The target is the ribosomal processing cysteine protease Prp from Bacillota.

Target sequence: MTRAIFRTRAQRILGFEISGHSGYAEAGEDIVCAGVSSAVQLTVNAVVEIIGVAAQVRSRREDAFVSLTLPGEMDDECMQQCQIALRALLLQLELLEEECPEFLNVIHSEV

Starting minibinder sequence: GPSSGGFFARAEAIRRTPEYREFAERAEKEGALKAFLESLRESKSPEEQLRLFSIAAYYLFFKALSQ

Structure prediction before any mutation:
């Protein structure tokens, strides 16, 4: 099962951690892995390269771990742009969770 | 079975759009990530940005499954 934890405060997403292999199928045939990895890759690149935010990004292939944490200080325009990208990720994963609830769990963690 | 508002229903609906086809043509030439980042820089509104996210995410989803 893949677990996706979104850290939130006052309806802002401050970061996420995604970990674990889905167990749905082998690599290349795993629709859960495909749906998660595609959305995460786009989100990380939008935040880091387009918006240009110095987010902390960590990844480890062995246990399918990826995390992104927004910096503590940001101007409001950058924060709003990041919320668009992060909410798009959250929506995509919640839709996938609804189709594949045995293989993906999306968790909101208010900090 | 798939629901009419779920992940797979949205994937099939987006796949049929001219915007998806235009993105896919760019992605085949330049790579999906470059095509996405360039399209995002050209976008004019939050609504357009959200739609580009969906198009690019579903493109990569379908591409991963075709392999």
């Amino acid at each position: 099962m893949t677990r996706a934890i979104f850290r939130t405060r006052a309806q802002r997403i401050l970061g996420f951690e995604i970990s674990g292999h889905s167990g749905y199928a082998e690599a290349g045939e795993d629709i859960v892995c495909a749906g998660v990895s595609s959305a995460v890759q786009l989100t990380v690149n939008a935040v880091v390269e387009i918006i240009g935010v110095a987010a902390q990004v960590r990844s480890r292939r062995e246990d399918a771990f990826v995390s992104l944490t927004l910096p503590g200080e940001m101007d409001d325009e950058c924060m709003q742009q990041c919320q668009i990208a992060l909410r798009a990720l959250l929506l995509q994963l919640e839709l996938l969770e609804e189709e594949c609830p045995e293989f993906l769990n999306v968790i909101h963690s208010e900090v | 079975g798939p629901s009419s508002g779920g992940f797979f229903a949205r994937a099939e609906a987006i796949r049929r759009t001219p915007e998806y086809r235009e993105f896919a043509e760019r992605a085949e030439k330049e790579g999906a990530l470059k095509a996405f980042l360039e399209s995002l820089r050209e976008s004019k509104s939050p609504e357009e940005q959200l739609r580009l996210f969906s198009i690019a995410a579903y493109y990569l989803f379908f591409k991963a499954l075709s392999q």

All structures and binding effects described here are computed predictions, not experimental measurements.

The paired substitution p.Phe8Ala/p.Leu65Met is predicted to give a far looser binder than the starting design, which serves as the reference until a candidate improves on it. In the reference, binder Phe8 in helix 1 lies against target Ile31, Glu99 and Cys100, and binder Leu65 in helix 4 meets target Ile31 and Ala34. The candidate cannot be placed reliably on the target. Removing the aromatic ring is a plausible cause, but the effects of the two substitutions cannot be separated.

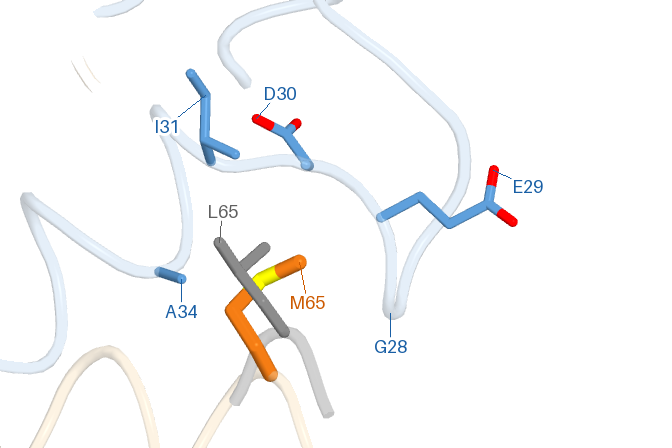
Binder p.Leu65Met is shown near target Ile31 and Ala34, with the old side chain in gray, the new one in orange and target residues in blue. Only one of the repeated predictions is pictured each time, with dashes for its possible hydrogen bonds; the text counts only contacts that most of the models share.

The p.Phe8Lys candidate, built from the same reference, is modelled as much the weaker binder. Lysine still reaches target Ile31 and forms a salt bridge with target Glu99, but it gives up target Cys100, and neighboring binder Phe7 loses its backbone hydrogen bond to Glu99. A charge pair appears to be a poor replacement for a broad nonpolar ring here.

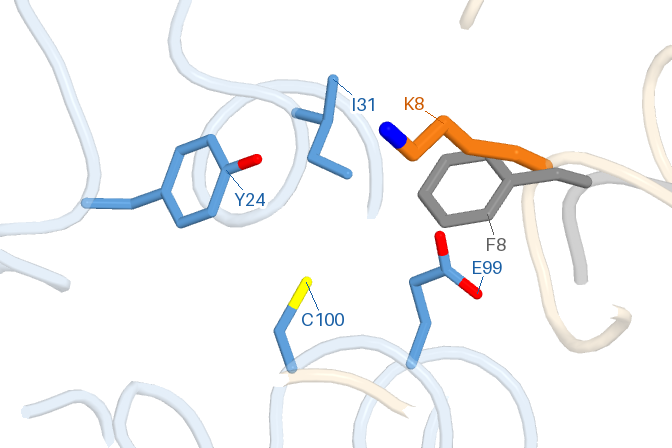
Binder p.Phe8Lys is shown with target Tyr24, Ile31, Glu99 and Cys100.

With p.Leu40Ile/p.Pro46Leu, affinity for the target is expected to decrease. In the reference, binder Leu40 in helix 3 touches target Ile50, and binder Pro46 in helix 4 touches target Ile84. Neither replacement keeps a persistent contact. Both are hydrophobic, which suggests that shape matters at one or both sites.

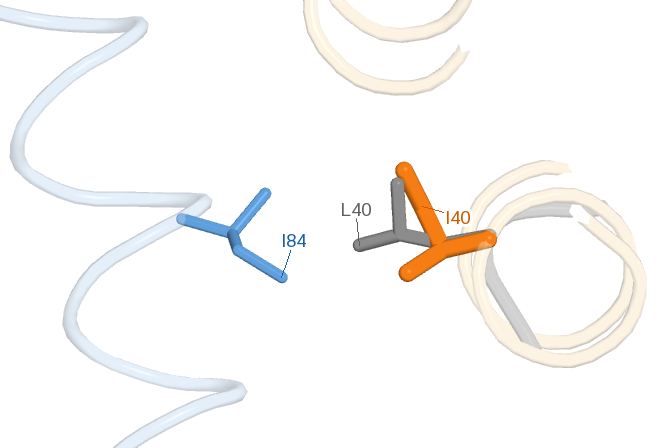
Binder p.Leu40Ile is shown with target Ile84, the old binder being superimposed on the new pose.

By prediction, p.Arg51Phe makes the binder looser than the reference. Neither side chain at this helix 4 position engages the target consistently, although binder Arg10 loses its contact with target Leu95 in the candidate. The effect may be indirect, as local contacts do not explain it.

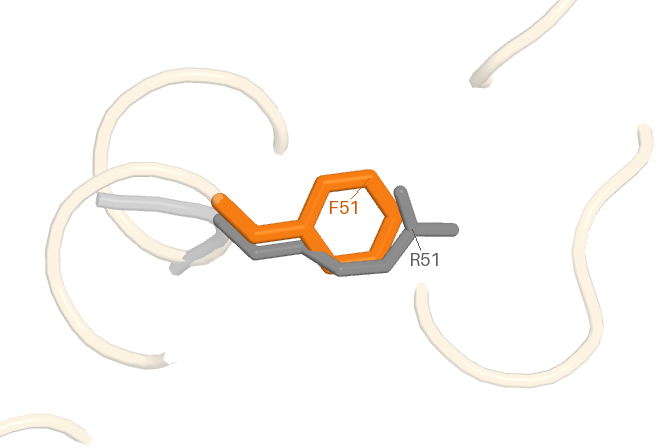
Binder p.Arg51Phe is shown with no target residue near enough to be drawn.

Derived from the reference, the p.Phe61Leu candidate is computed to be a far weaker binder. Binder Phe61 in helix 4 covers target Ile31, Ala34 and Gly35, whereas the leucine variant has no dependable bound arrangement. Alanine and glycine offer little side-chain bulk, and a flat ring probably fills the space above them better than a shorter, branched group.

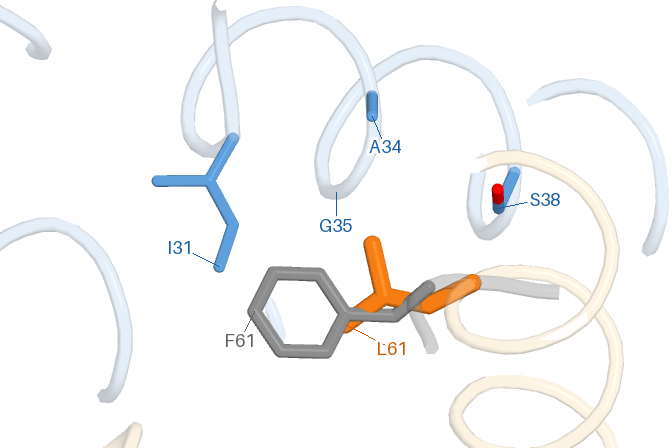
Binder p.Phe61Leu is shown with target Ile31, Ala34, Gly35 and Ser38.

With p.Leu37Arg/p.Leu50Tyr, affinity is expected to increase greatly, and this candidate becomes the reference. In helix 3, binder Leu37 contacts target Asn45, Glu49 and Ile50, of which arginine retains only Ile50. In helix 4, binder Tyr50 keeps the leucine's contacts with target Ile84 and Ala88 and extends to target Arg87. Nearby binder Phe53 also gains target Ile84. Broader aromatic packing along this target helix could explain the gain, but neither substitution is tested alone.

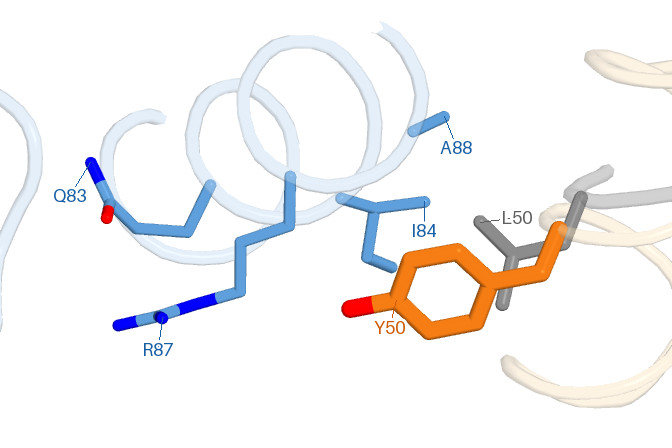
Binder p.Leu50Tyr is shown with target Gln83, Ile84, Arg87 and Ala88.

Relative to the new reference, p.Tyr58Ala is predicted to make the binder much looser. Binder Tyr58 in helix 4 rests on target Gln92, which alanine does not reach. Elsewhere, binder Phe7, Phe53 and Leu65 lose target Gln92, Ile84 and Ala34, respectively, while binder Leu33 gains target Gln41. These scattered changes suggest that the tyrosine helps to seat the wider interface.

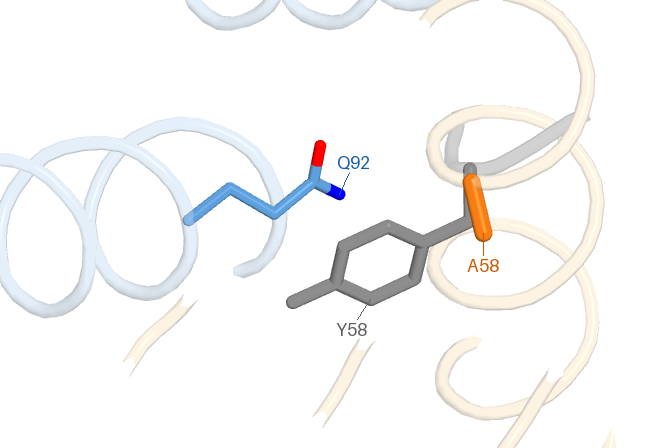
Binder p.Tyr58Ala is shown with target Gln92.

The p.Phe7Ser candidate, made from the reference, is by far the weaker binder in the prediction. Binder Phe7 in helix 1 nestles against target Gln92, Leu95 and Leu96. With serine, the binder's position on the target becomes uncertain. A small polar side chain presumably cannot cover these leucines as the ring does.

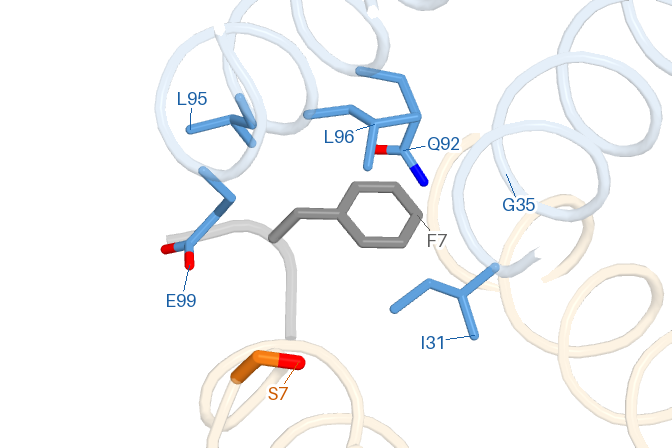
Binder p.Phe7Ser, superimposed on the earlier design's pose, is shown with target residues including Gln92, Leu95, Leu96 and Glu99.

In the case of p.Arg37Pro, modelled affinity decreases sharply. Both residues touch target Ile50, so the contacts do not account for the result. Proline lacks the amide hydrogen used in helical hydrogen bonding and may distort or destabilize binder helix 3.

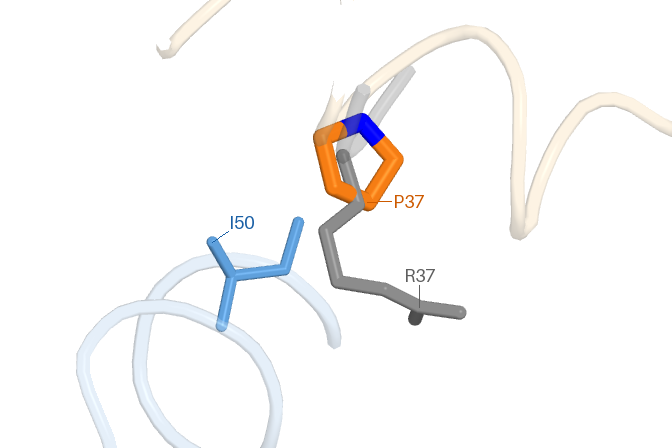
Binder p.Arg37Pro is shown with target Ile50.

The substitution p.Ala64Leu is predicted to make the binder tighter than the reference and is carried forward. Binder Ala64 in helix 4 only grazes target Ala34, whereas leucine settles against both Ala34 and Ser38 of the target. The larger nonpolar side chain seems to fill space left vacant along this target helix, without displacing other contacts.

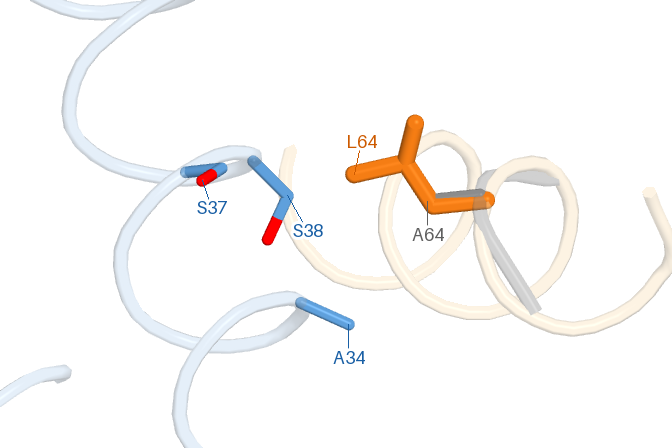
Binder p.Ala64Leu is shown with target Ala34, Ser37 and Ser38.

Built from the reference that now contains Leu64, a p.Tyr58Ala candidate is computed to be much the weaker binder. Binder position 58 again loses target Gln92, and binder Phe53 again loses target Ile84, although binder Phe8 gains target Leu96. The added packing at position 64 apparently does not make the tyrosine dispensable.

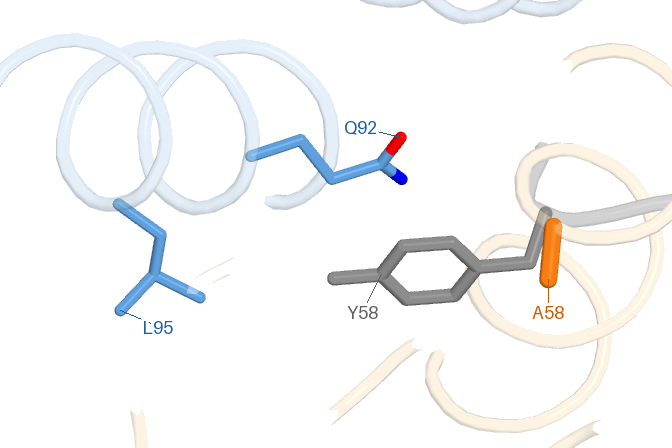
Binder p.Tyr58Ala is shown with target Gln92 and Leu95.

With p.Phe53Leu, affinity is expected to fall steeply. Binder Phe53 in helix 4 spans a nonpolar patch formed by Leu42 and Ala46 on one target helix and Ile84, Ala85 and Ala88 on another. Leucine misses Ala46 and Ala85, suggesting that it is too small to fill the site. Binder Tyr58 gains a hydrogen bond to target Gln92, while binder Phe7 loses contact with that residue.

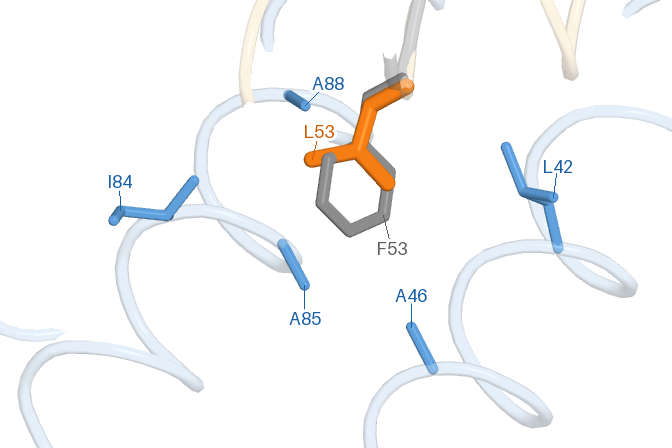
Binder p.Phe53Leu is shown with target Leu42, Ala46, Ile84, Ala85 and Ala88.

Compared with the reference, p.Arg10Glu gives a looser binder in the prediction. Binder Arg10 in helix 1 leans on target Leu95, whereas glutamate makes no lasting target contact. Arginine's longer hydrocarbon segment may supply this packing. A negative charge could also be unwelcome near a target helix that carries Glu98 and Glu99.

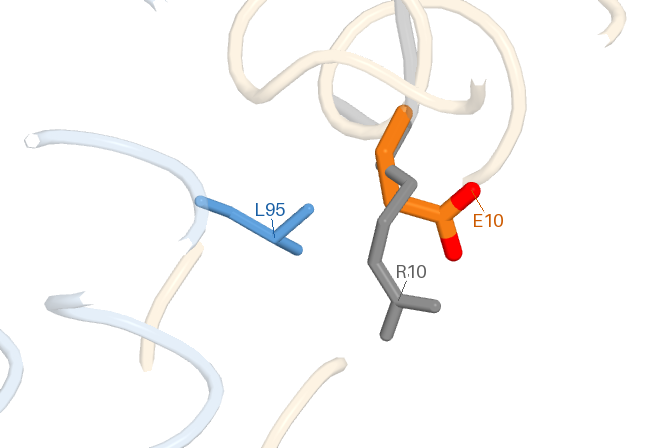
Binder p.Arg10Glu is shown with target Leu95.

The p.Phe53Lys candidate is derived from the same reference and is modelled as a far weaker binder. No trustworthy complex emerges once the ring between target Leu42, Ala46, Ile84, Ala85 and Ala88 is replaced. Burying a charge among these residues would probably be costly. Together with the leucine variant, this points to a need for both bulk and nonpolar character.

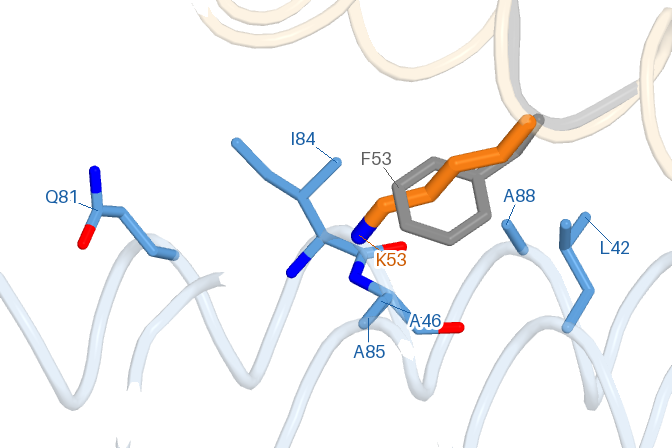
Binder p.Phe53Lys, superimposed on the earlier design's pose, is shown with target residues including Leu42, Ala46, Ile84, Ala85 and Ala88.

In the case of p.Leu33Arg/p.Leu60Tyr, predicted affinity decreases greatly. Binder position 33 in helix 3 trades packing against target Asn45 for a salt bridge with target Glu49. In helix 4, binder Tyr60 meets target Ser38 and Leu42, as leucine does. However, binder Phe61 and Leu65 lose target Ile31 and binder Phe7 loses target Gln92, while binder Phe8 gains target Leu96. Extra bulk at position 60 may shift the end of helix 4, though the arginine could also contribute.

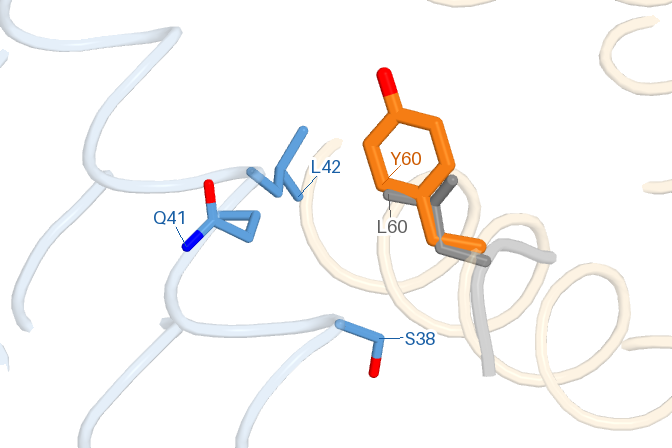
Binder p.Leu60Tyr is shown with target Ser38, Gln41 and Leu42.

The pair p.Tyr58Asn/p.Leu60Trp is expected to make the binder far looser than the reference. Binder Asn58 hydrogen bonds to target Gln92 in place of the tyrosine's packing, and binder Trp60 retains target Ser38 and Leu42. Binder Phe61 loses target Ile31 and binder Leu65 loses target Ala34, while binder Leu33 gains target Ile50. Both candidates with an aromatic residue at position 60 thus lose contacts farther along helix 4, consistent with crowding. Yet removal of the Tyr58 ring might alone explain this outcome.

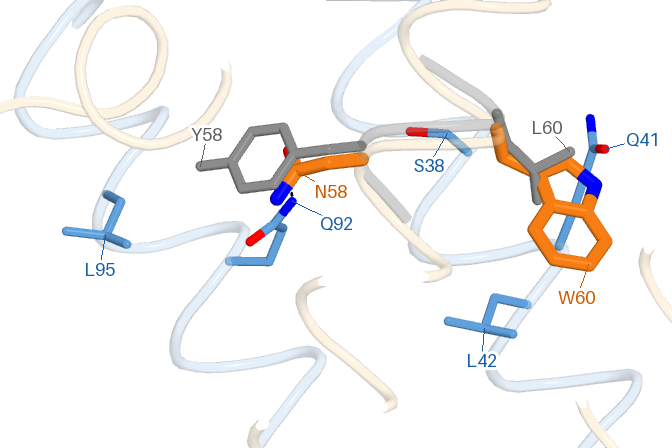
Binder p.Tyr58Asn/p.Leu60Trp is shown with target Ser38, Gln41, Leu42, Gln92 and Leu95.

The p.Ala57Asn candidate, built from the reference, is predicted to be the stronger binder and replaces it. Binder Ala57 in helix 4 makes only glancing contact with target Ser38, Ala39, Leu42 and Gln92. Asparagine fits against Ala39, Leu42 and Gln92, although binder Phe36 loses target Ala46. No new hydrogen bond to the target is evident, so the benefit probably comes from better filling of the gap.

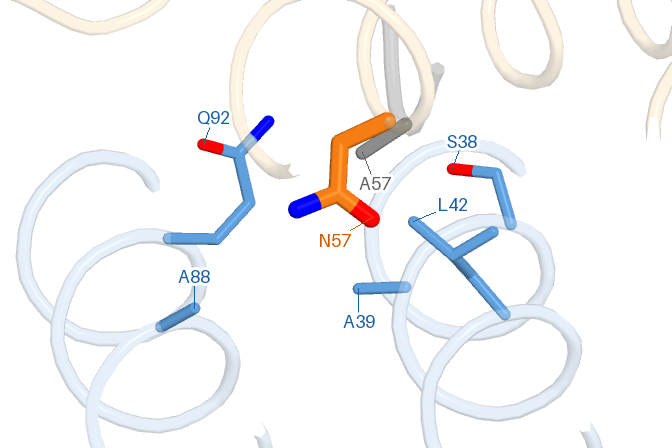
Binder p.Ala57Asn is shown with target Ser38, Ala39, Leu42, Ala88 and Gln92.

The best design overall carries p.Leu37Arg/p.Leu50Tyr/p.Ala57Asn/p.Ala64Leu. It is predicted to bind far better than the starting design, and its interface is modelled with confidence.

Final sequence: GPSSGGFFARAEAIRRTPEYREFAERAEKEGALKAFRESLRESKSPEEQYRLFSIANYYLFFKLLSQ

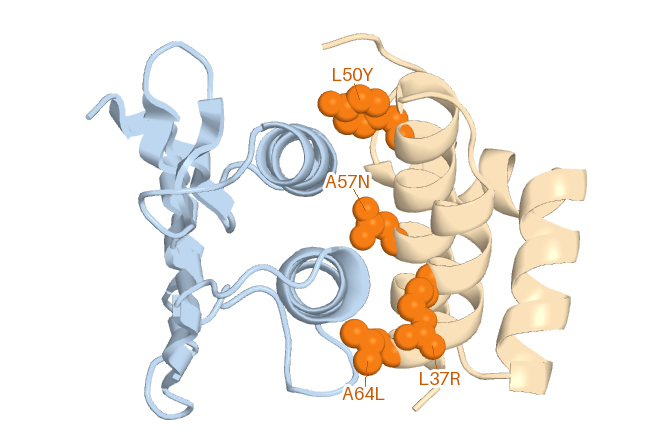
The final complex is shown with the target in pale blue, the binder in pale orange and side chains that differ from the start as orange spheres.

Against Prp, the predictions favor an interface carried by aromatic side chains on binder helices 1 and 4. Binder Phe7 covers target Leu95 and Leu96, binder Phe8 meets target Ile31 and Glu99, and binder Phe53 bridges the target helices bearing Leu42 and Ala88. Binder Tyr58 rests on target Gln92, and binder Phe61 lies over target Ala34 and Gly35. Around these anchors, the predictions reward moderate enlargement where an alanine scarcely reaches the target, as with binder Asn57 and Leu64. They also favor binder Arg37 and Tyr50, assessed only as a pair, and retention of binder Arg10, Arg51 and the Leu40 and Pro46 pair.

The predictions argue against shrinking the aromatic anchors, even to leucine at binder positions 53 and 61, against lysine at positions 8 and 53, and against proline at position 37. Leucine remains the safer choice at position 60, although larger residues appear there only alongside other substitutions. The candidates that gain a salt bridge or hydrogen bond while losing packing all have much lower predicted affinity, so close steric fit appears to be the first priority on this surface.